Interviewer: The target is a bacterial cyclic nucleotide-binding domain-containing protein: MVEIDPFLILEEEEYEDGDVILKEGTSTDWIYIILEGRVRIQKSTPKGVVSITTLGEERVVGEMAFLEKGKVPRAASAVALGYVRLGVLDHDKLTKEYDSLSPVFKKLILTLVRRLRYVTDAAVRFITKQ

The starting nanobody, numbered sequentially, is: QVQLVESGGGLVQAGGSLRLSCAASGSTDNLVVMGWYRQAPGKERELVAAILVKFGTTYYADSVKGRFTISRDNAKNTVYLQMNSLKPEDTAVYYCAAKRLGVNYPYWGQGTQVTVSS

Computed backbone of the complex, before any changes:
């Protein structure tokens, strides 16, 4: 996935430094593309907040919860680093496209999502010496 | 409702230039994105260029980057496509498209023919 069709964008949202865009533990499945600025992905631990990665322009945010159809709480929070503009992606159109995939391809995608969640959790435990 | 009217198509020799215009009318106060698609005979309609209305962010298909420029006149609700260094493979019907906030489908113009001769 290299480039997103801009006609998938339903609206634009602006955020200021430190604003929480997506909250860890929620069951929402909104999905976004970064139009301007940077977004930090972070996870809470008993020893504090761990930064997992930072995403820049043209990167998608919220894809894991979207692919899991909101049935698994969000694995991490997304927080604005400075000024951020996001495009809200067309959830209905993306859902129709996902639902039209073969059962095998859907299983492949969900396998990757579960592995990413597992690896992320393991990395955080290692960093915090758990 | 949104009506889109294209103009500026025609016949041009390879290496030449054309400028397409698309005037939007009707309920234009909540347009989110405007742009151009093209369709050659026997091919699927494909995105050429788009501009986000609020901040003017532009997008281009790889095949036209560096040759085509999209721009918008906010006062007139008009988008333009400046097409330079035209090639025969740019031959297609060019359609203006716009998407309005809260509407599930884009609006389309009638199309304008662009023909690039060798």
């Amino acid at each position: 996935m290299v480039e997103i069709d801009p006609f998938l964008i339903l609206e634009e949202e602006e955020y200021e430094d430190g604003d929480v865009i997506l909250k860890e533990g929620t069951s929402t499945d909104w999905i976004y593309i970064i139009l301007e600025g940077r977004v930090r992905i972070q996870k809470s631990t008993p020893k504090g907040v761990v930064s997992i990665t930072t995403l820049g322009e043209e990167r998608v945010v919220g894809e894991m919860a979207f692919l899991e159809k909101g049935k698994v709480p969000r694995a991490a929070s997304a927080v604005a680093l400075g000024y951020v503009r996001l495009g809200v992606l067309d959830h209905d159109k993306l859902t129709k496209e996902y639902d039209s995939l073969s059962p095998v391809f859907k299983k492949l995608i969900l396998t990757l999502v579960r592995r990413l969640r597992y690896v992320t959790d393991a990395a955080v435990r290692f960093i915090t010496k758990q | 409702q949104v009506q889109l009217v294209e103009s500026g198509g025609g016949l041009v020799q390879a290496g030449g230039s054309l400028r397409l215009s698309c005037a939007a009318s009707g309920s234009t106060d909540n347009l989110v994105v405007m742009g151009w698609y093209r369709q050659a005979p026997g091919k699927e309609r494909e995105l050429v260029a788009a501009i986000l209305v609020k901040f003017g962010t532009t997008y281009y298909a790889d095949s036209v980057k560096g040759r085509f420029t999209i721009s918008r006149d906010n006062a007139k609700n008009t988008v333009y496509l400046q097409m330079n260094s035209l090639k025969p493979e740019d031959t297609a019907v060019y359609y203006c498209a716009a998407k309005r906030l809260g509407v599930n489908y884009p609006y389309w113009g009638q199309g304008t023919q662009v023909t690039v001769s060798s």

Designer: All structures and binding effects discussed here are computed predictions rather than measurements.

Interviewer: What happens with V33->I in CDR1 and T57->D in CDR2?

Designer: Predicted binding is improved, and this variant becomes the current lead. V33 rests on the target's F7, and the larger isoleucine also reaches P6. Aspartate turns a hydrogen bond with target R85 into a salt bridge. Both changes look sensible, but arriving together, neither can claim the gain.

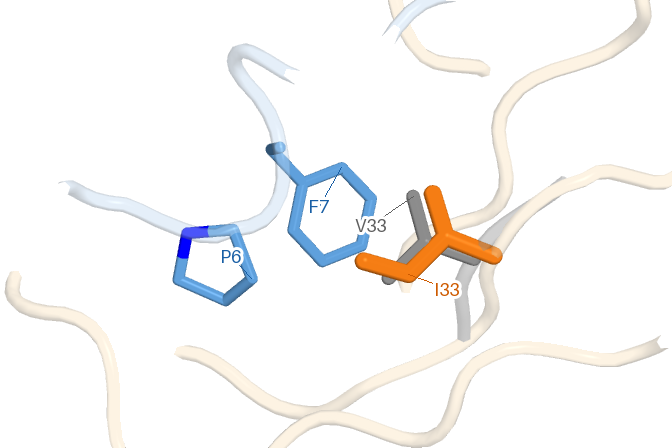
V33->I beside target P6 and F7, with the old side chain gray, the new one orange and target residues blue. In every panel, a dashed line is a polar contact in that particular model; only those that persist from model to model count as bonds in the text.

Interviewer: And Y59->R, in CDR2?

Designer: The modelled interaction gets much weaker. Arginine keeps the tyrosine's contact with target P6 and adds a salt bridge to target E58. That charge pair apparently cannot replace an aromatic ring lying against proline.

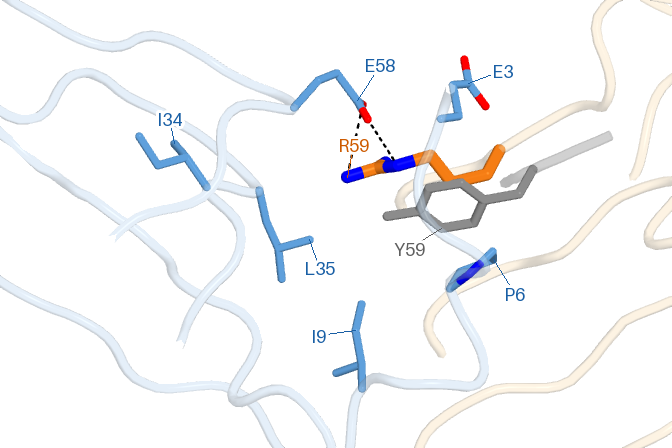
Y59->R near target P6 and E58.

Interviewer: How about I33->V with Y59->Q?

Designer: Computed binding drops sharply, and no reliable pose emerges. Both binder positions touch target P6 in the lead, so losing bulk there may matter, but this pair cannot tell us which substitution is responsible.

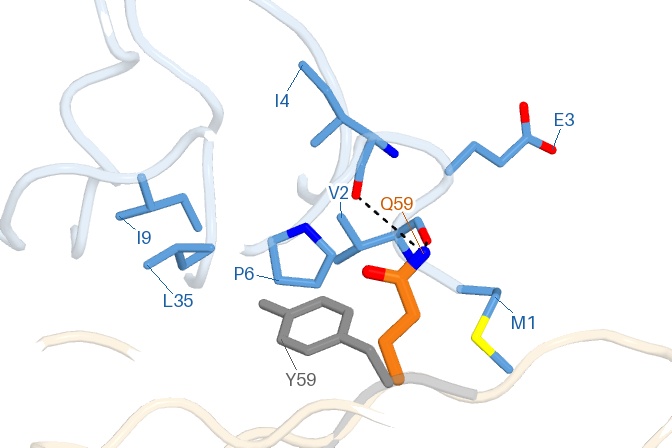
Y59->Q near target V2, P6 and I9.

Interviewer: What does D57->L do?

Designer: It is predicted to be strongly deleterious, leaving the binder's placement uncertain. Leucine can form neither aspartate's salt bridge with target R85 nor threonine's earlier hydrogen bond, so that arginine probably needs a polar partner.

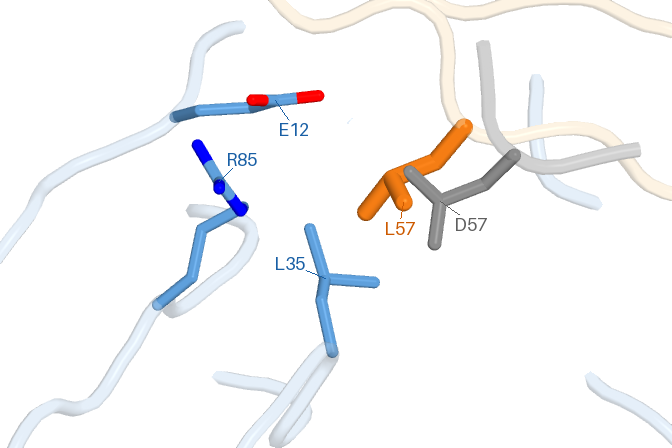
D57->L near target L35 and R85.

Interviewer: Suppose I33->L is combined with F55->R in CDR2.

Designer: Predicted binding is greatly reduced, with no dependable complex. The lead's I33 sits on target P6 and F7, and its F55 lies against target R85. Arginine facing arginine could be repulsive, though the effect is not separable from the change at 33.

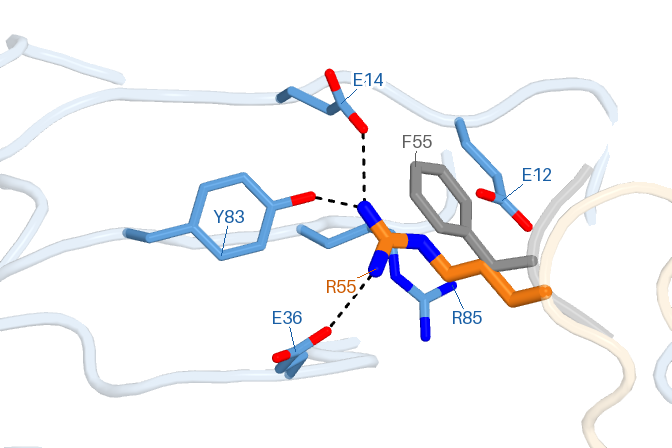
F55->R near target E12, E14 and R85.

Interviewer: What about F55->G?

Designer: Computed binding goes down. With the ring gone from target R85, glycine only grazes that residue and E12, and the binder's K54 loses its salt bridge to target E14. The ring likely contributes by covering the arginine, and glycine may also loosen the loop.

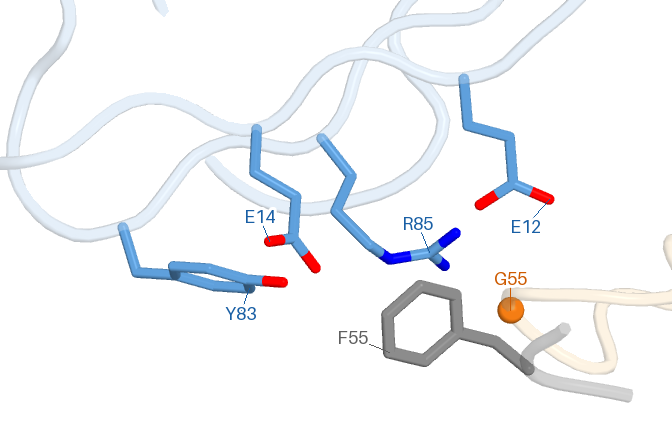
F55->G near target E12, E14 and R85.

Interviewer: And I33->L alone?

Designer: The modelled interaction gets far weaker, and the pose becomes unreliable. Leucine matches isoleucine in size but branches farther from the backbone, so shape seems to matter against target P6 and F7. This substitution could also account for the earlier result with F55->R.

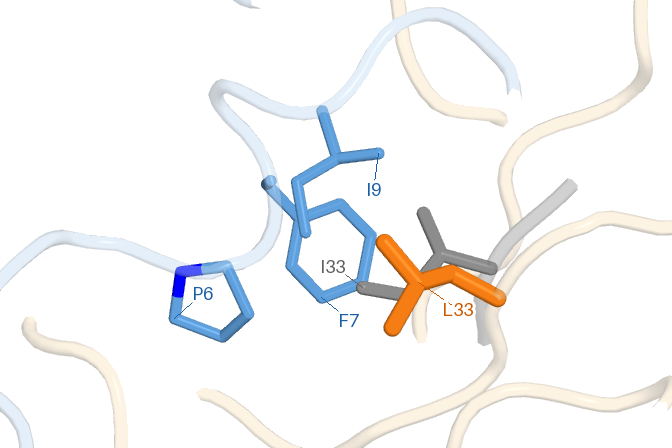
I33->L beside target P6, F7 and I9.

Interviewer: How does I33->Y fare with L52->W in CDR2?

Designer: Predicted binding falls steeply, without a convincing docking arrangement. Large rings replace the aliphatic side chains that meet target P6, F7 and L35. Crowding is plausible, at either position or both.

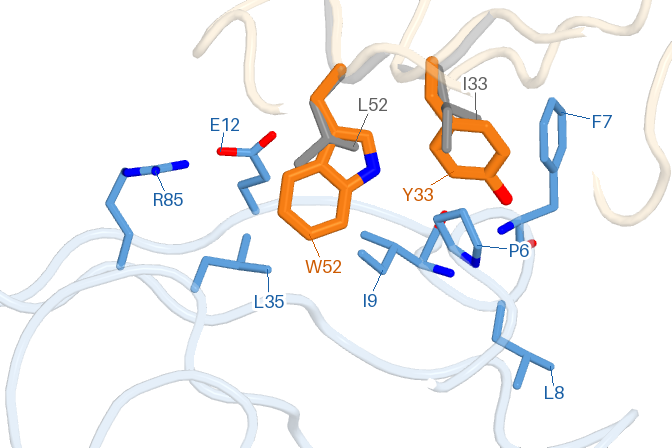
I33->Y and L52->W laid onto the earlier design's pose, near target P6, F7 and L35.

Interviewer: What comes of V32->Y in CDR1 with F55->W?

Designer: Together they are predicted to be highly deleterious, and the complex cannot be placed with confidence. In the lead, V32 touches target L10 and F55 touches target R85. Either larger replacement might fit poorly.

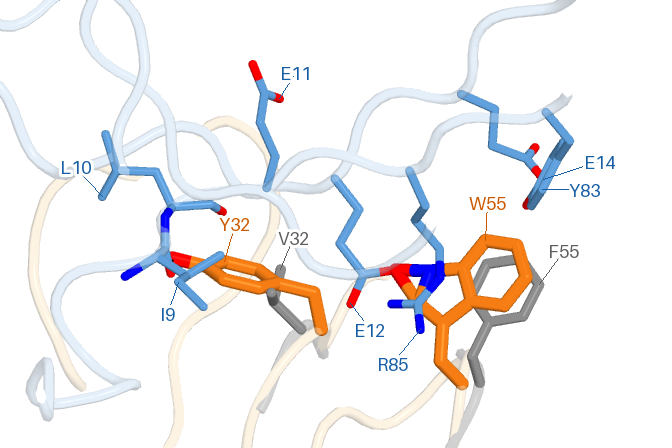
V32->Y and F55->W near target L10, E12 and R85.

Interviewer: And V32->L?

Designer: The modelled interaction gets stronger, so the current lead now carries L32 alongside I33 and D57. Where valine meets only target L10, leucine also reaches I9 and E12. In CDR3, K99 gains a hydrogen bond to the target's I9 backbone, and G102 makes a backbone-to-backbone one with target L10. Those gains appear to outweigh the loss of K99's salt bridge with target D90.

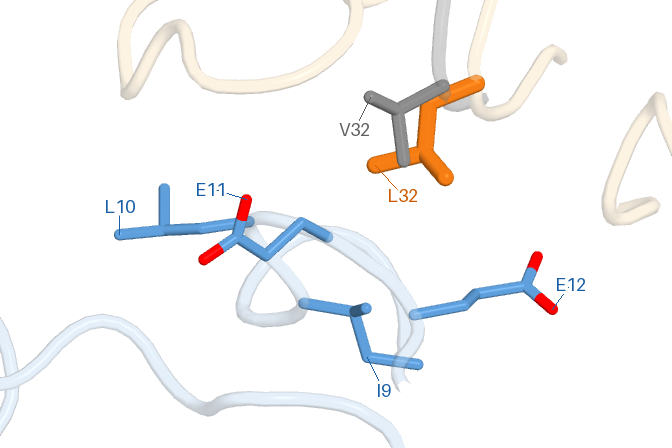
V32->L beside target I9, L10 and E12.

Interviewer: What about G35->D in CDR1 with L52->Q?

Designer: Computed binding goes down a long way, with no trustworthy pose. The binder's G35 lies just within reach of target F7, and its L52 rests on target L35. Both substitutions bring polar groups to greasy surfaces, and either could be costly.

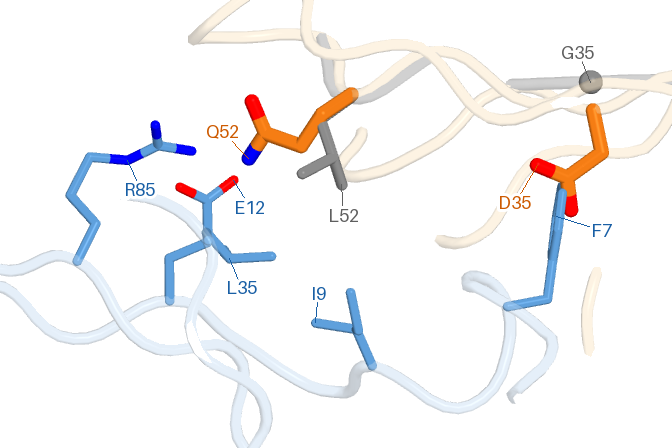
G35->D and L52->Q laid onto the earlier design's pose, near target F7 and L35.

Interviewer: How does the charge reversal K99->E turn out?

Designer: Predicted binding is severely reduced. The lysine lies against target F7 and hydrogen-bonds to the backbone of F7 and I9. Glutamate cannot donate such bonds, which may explain why the binder shifts to another pose, where E99 forms a salt bridge with target R125 and touches F126.

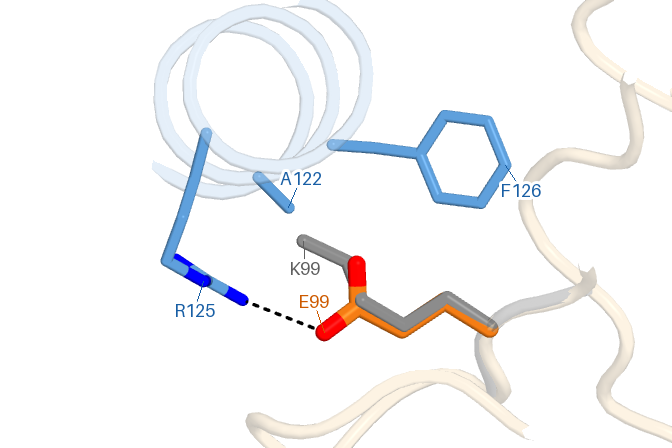
K99->E near target R125 and F126, with the old binder laid onto the new pose.

Interviewer: What does L52->V do?

Designer: The modelled interaction weakens drastically, and no pose is well supported. Valine is still hydrophobic, but may be too short to preserve leucine's contact with target L35.

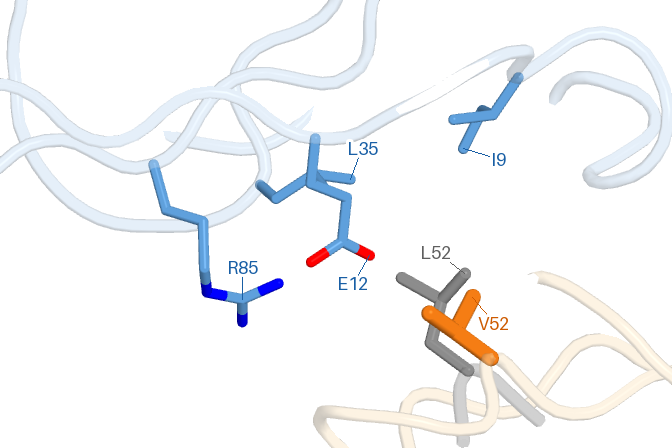
L52->V near target I9 and L35.

Interviewer: And L52->N?

Designer: That too is predicted to be very deleterious, with the placement again in doubt. Asparagine roughly resembles leucine in outline, but offers a polar amide to target L35. Taken with valine, this suggests the position needs both reach and hydrophobicity.

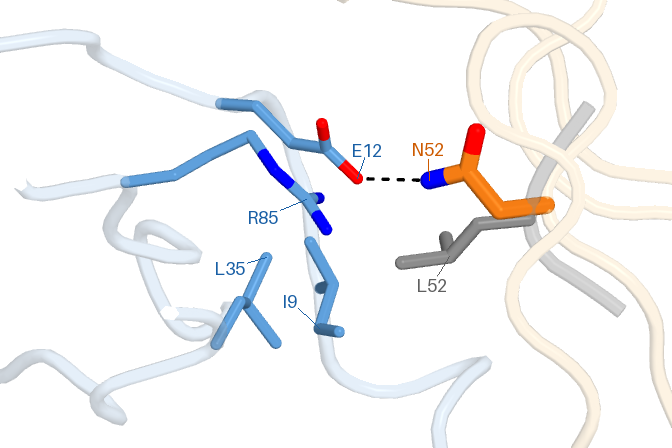
L52->N near target I9 and L35.

Interviewer: What happens with A97->I in CDR3?

Designer: Computed binding falls heavily. Isoleucine touches target F7 as alanine does, but the binder's framework Y37 loses both its F7 contact and its hydrogen bond to target D5, while K99 loses its bond to the target's I9 backbone. New contacts with target V2 and I9 do not compensate. The extra bulk probably disturbs the fit around F7.

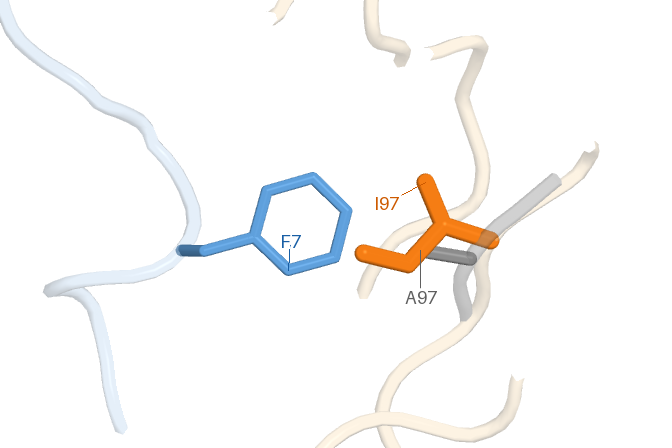
A97->I beside target F7.

Interviewer: How about N104->H, also in CDR3?

Designer: Predicted binding is improved, and H104 joins the current lead. Asparagine only brushes target L10 and D90, whereas histidine lies against D90 and hydrogen-bonds to it, plausibly because its ring carries a donor farther out. The binder's Y59 also picks up contacts with target V2 and E58.

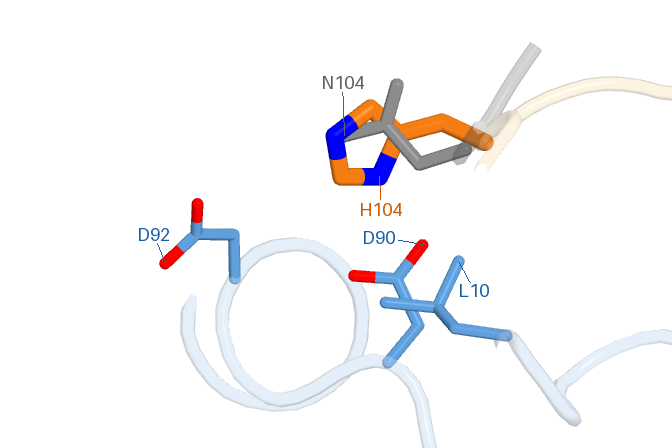
N104->H near target L10, D90 and D92.

Interviewer: What about L101->V with G102->L, in the same loop?

Designer: The pair is predicted to be about neutral, so the lead stays. Valine largely gives up leucine's contact with target E11, while L102 settles against target L10 and E11 and retains the backbone hydrogen bond to L10. The binder's H104 adds a hydrogen bond with target K93. Gains and losses may simply cancel.

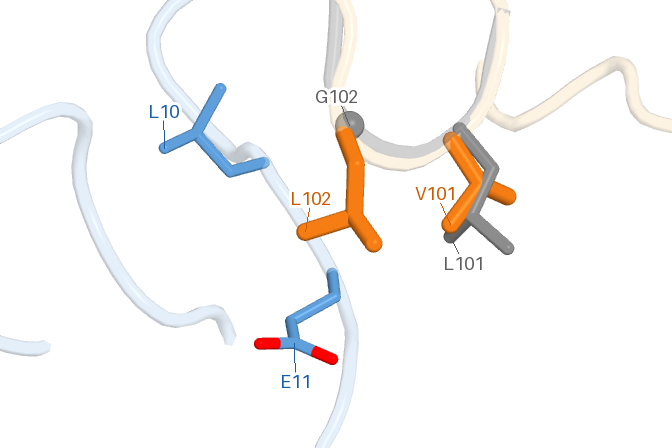
L101->V and G102->L beside target L10 and E11.

Interviewer: And I33->V on its own?

Designer: Predicted binding is essentially unchanged, and the lead keeps I33. Valine here touches both target P6 and F7, as isoleucine does, although nearby contacts shuffle and the binder's Y37 loses its hydrogen bond to target D5. Either beta-branched residue seems to fit. That hints that T57->D drove the first gain and Y59->Q the loss in its pair, though the background has since changed.

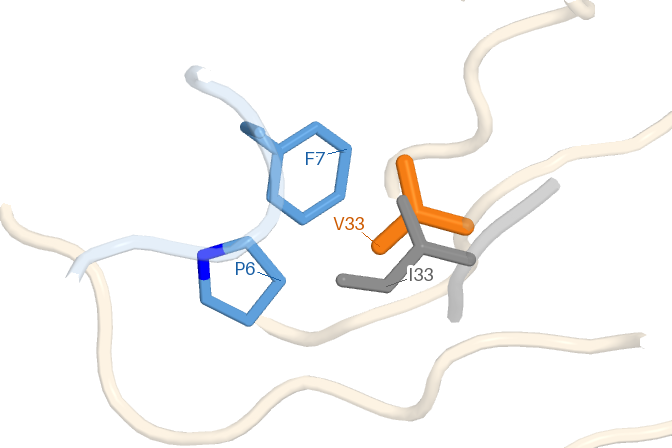
I33->V beside target P6 and F7.

Interviewer: Which design comes out best overall?

Designer: The one carrying V32->L, V33->I, T57->D and N104->H. Its predicted binding is far stronger than the starting nanobody's, and its interface is modelled with confidence.

Its sequence is: QVQLVESGGGLVQAGGSLRLSCAASGSTDNLLIMGWYRQAPGKERELVAAILVKFGDTYYADSVKGRFTISRDNAKNTVYLQMNSLKPEDTAVYYCAAKRLGVHYPYWGQGTQVTVSS

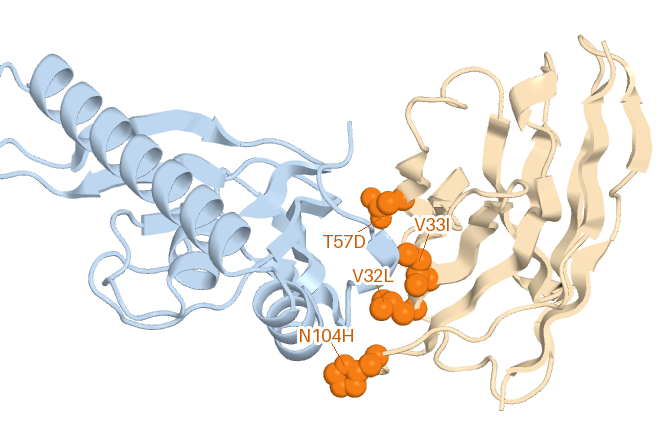
The whole final complex, with the target pale blue, the binder pale orange and side chains that differ from the start as orange spheres.

Interviewer: What does this target want from a binder?

Designer: The predictions favor a close hydrophobic fit around the target's P6, F7, I9 and L10. Target F7 is central, surrounded by the binder's I33, Y37, L47, A50, A97, K99 and P106. On the binder, they favor isoleucine or valine at 33, a small residue at 97 and lysine at 99 to bond with the target's backbone. Leucine suits 32, against target I9 and L10, and 52, against target L35, while tyrosine at 59 covers target P6.

Around that core, they favor aspartate at 57 and phenylalanine at 55 for target R85, and histidine at 104 for target D90. Binder positions 101 and 102 show some latitude.

They argue against leucine at 33 or 57, shorter or polar residues at 52, added bulk at 97, reversing the charge at 99 and removing the rings at 55 or 59. A new salt bridge is not enough when it comes at the expense of that fit.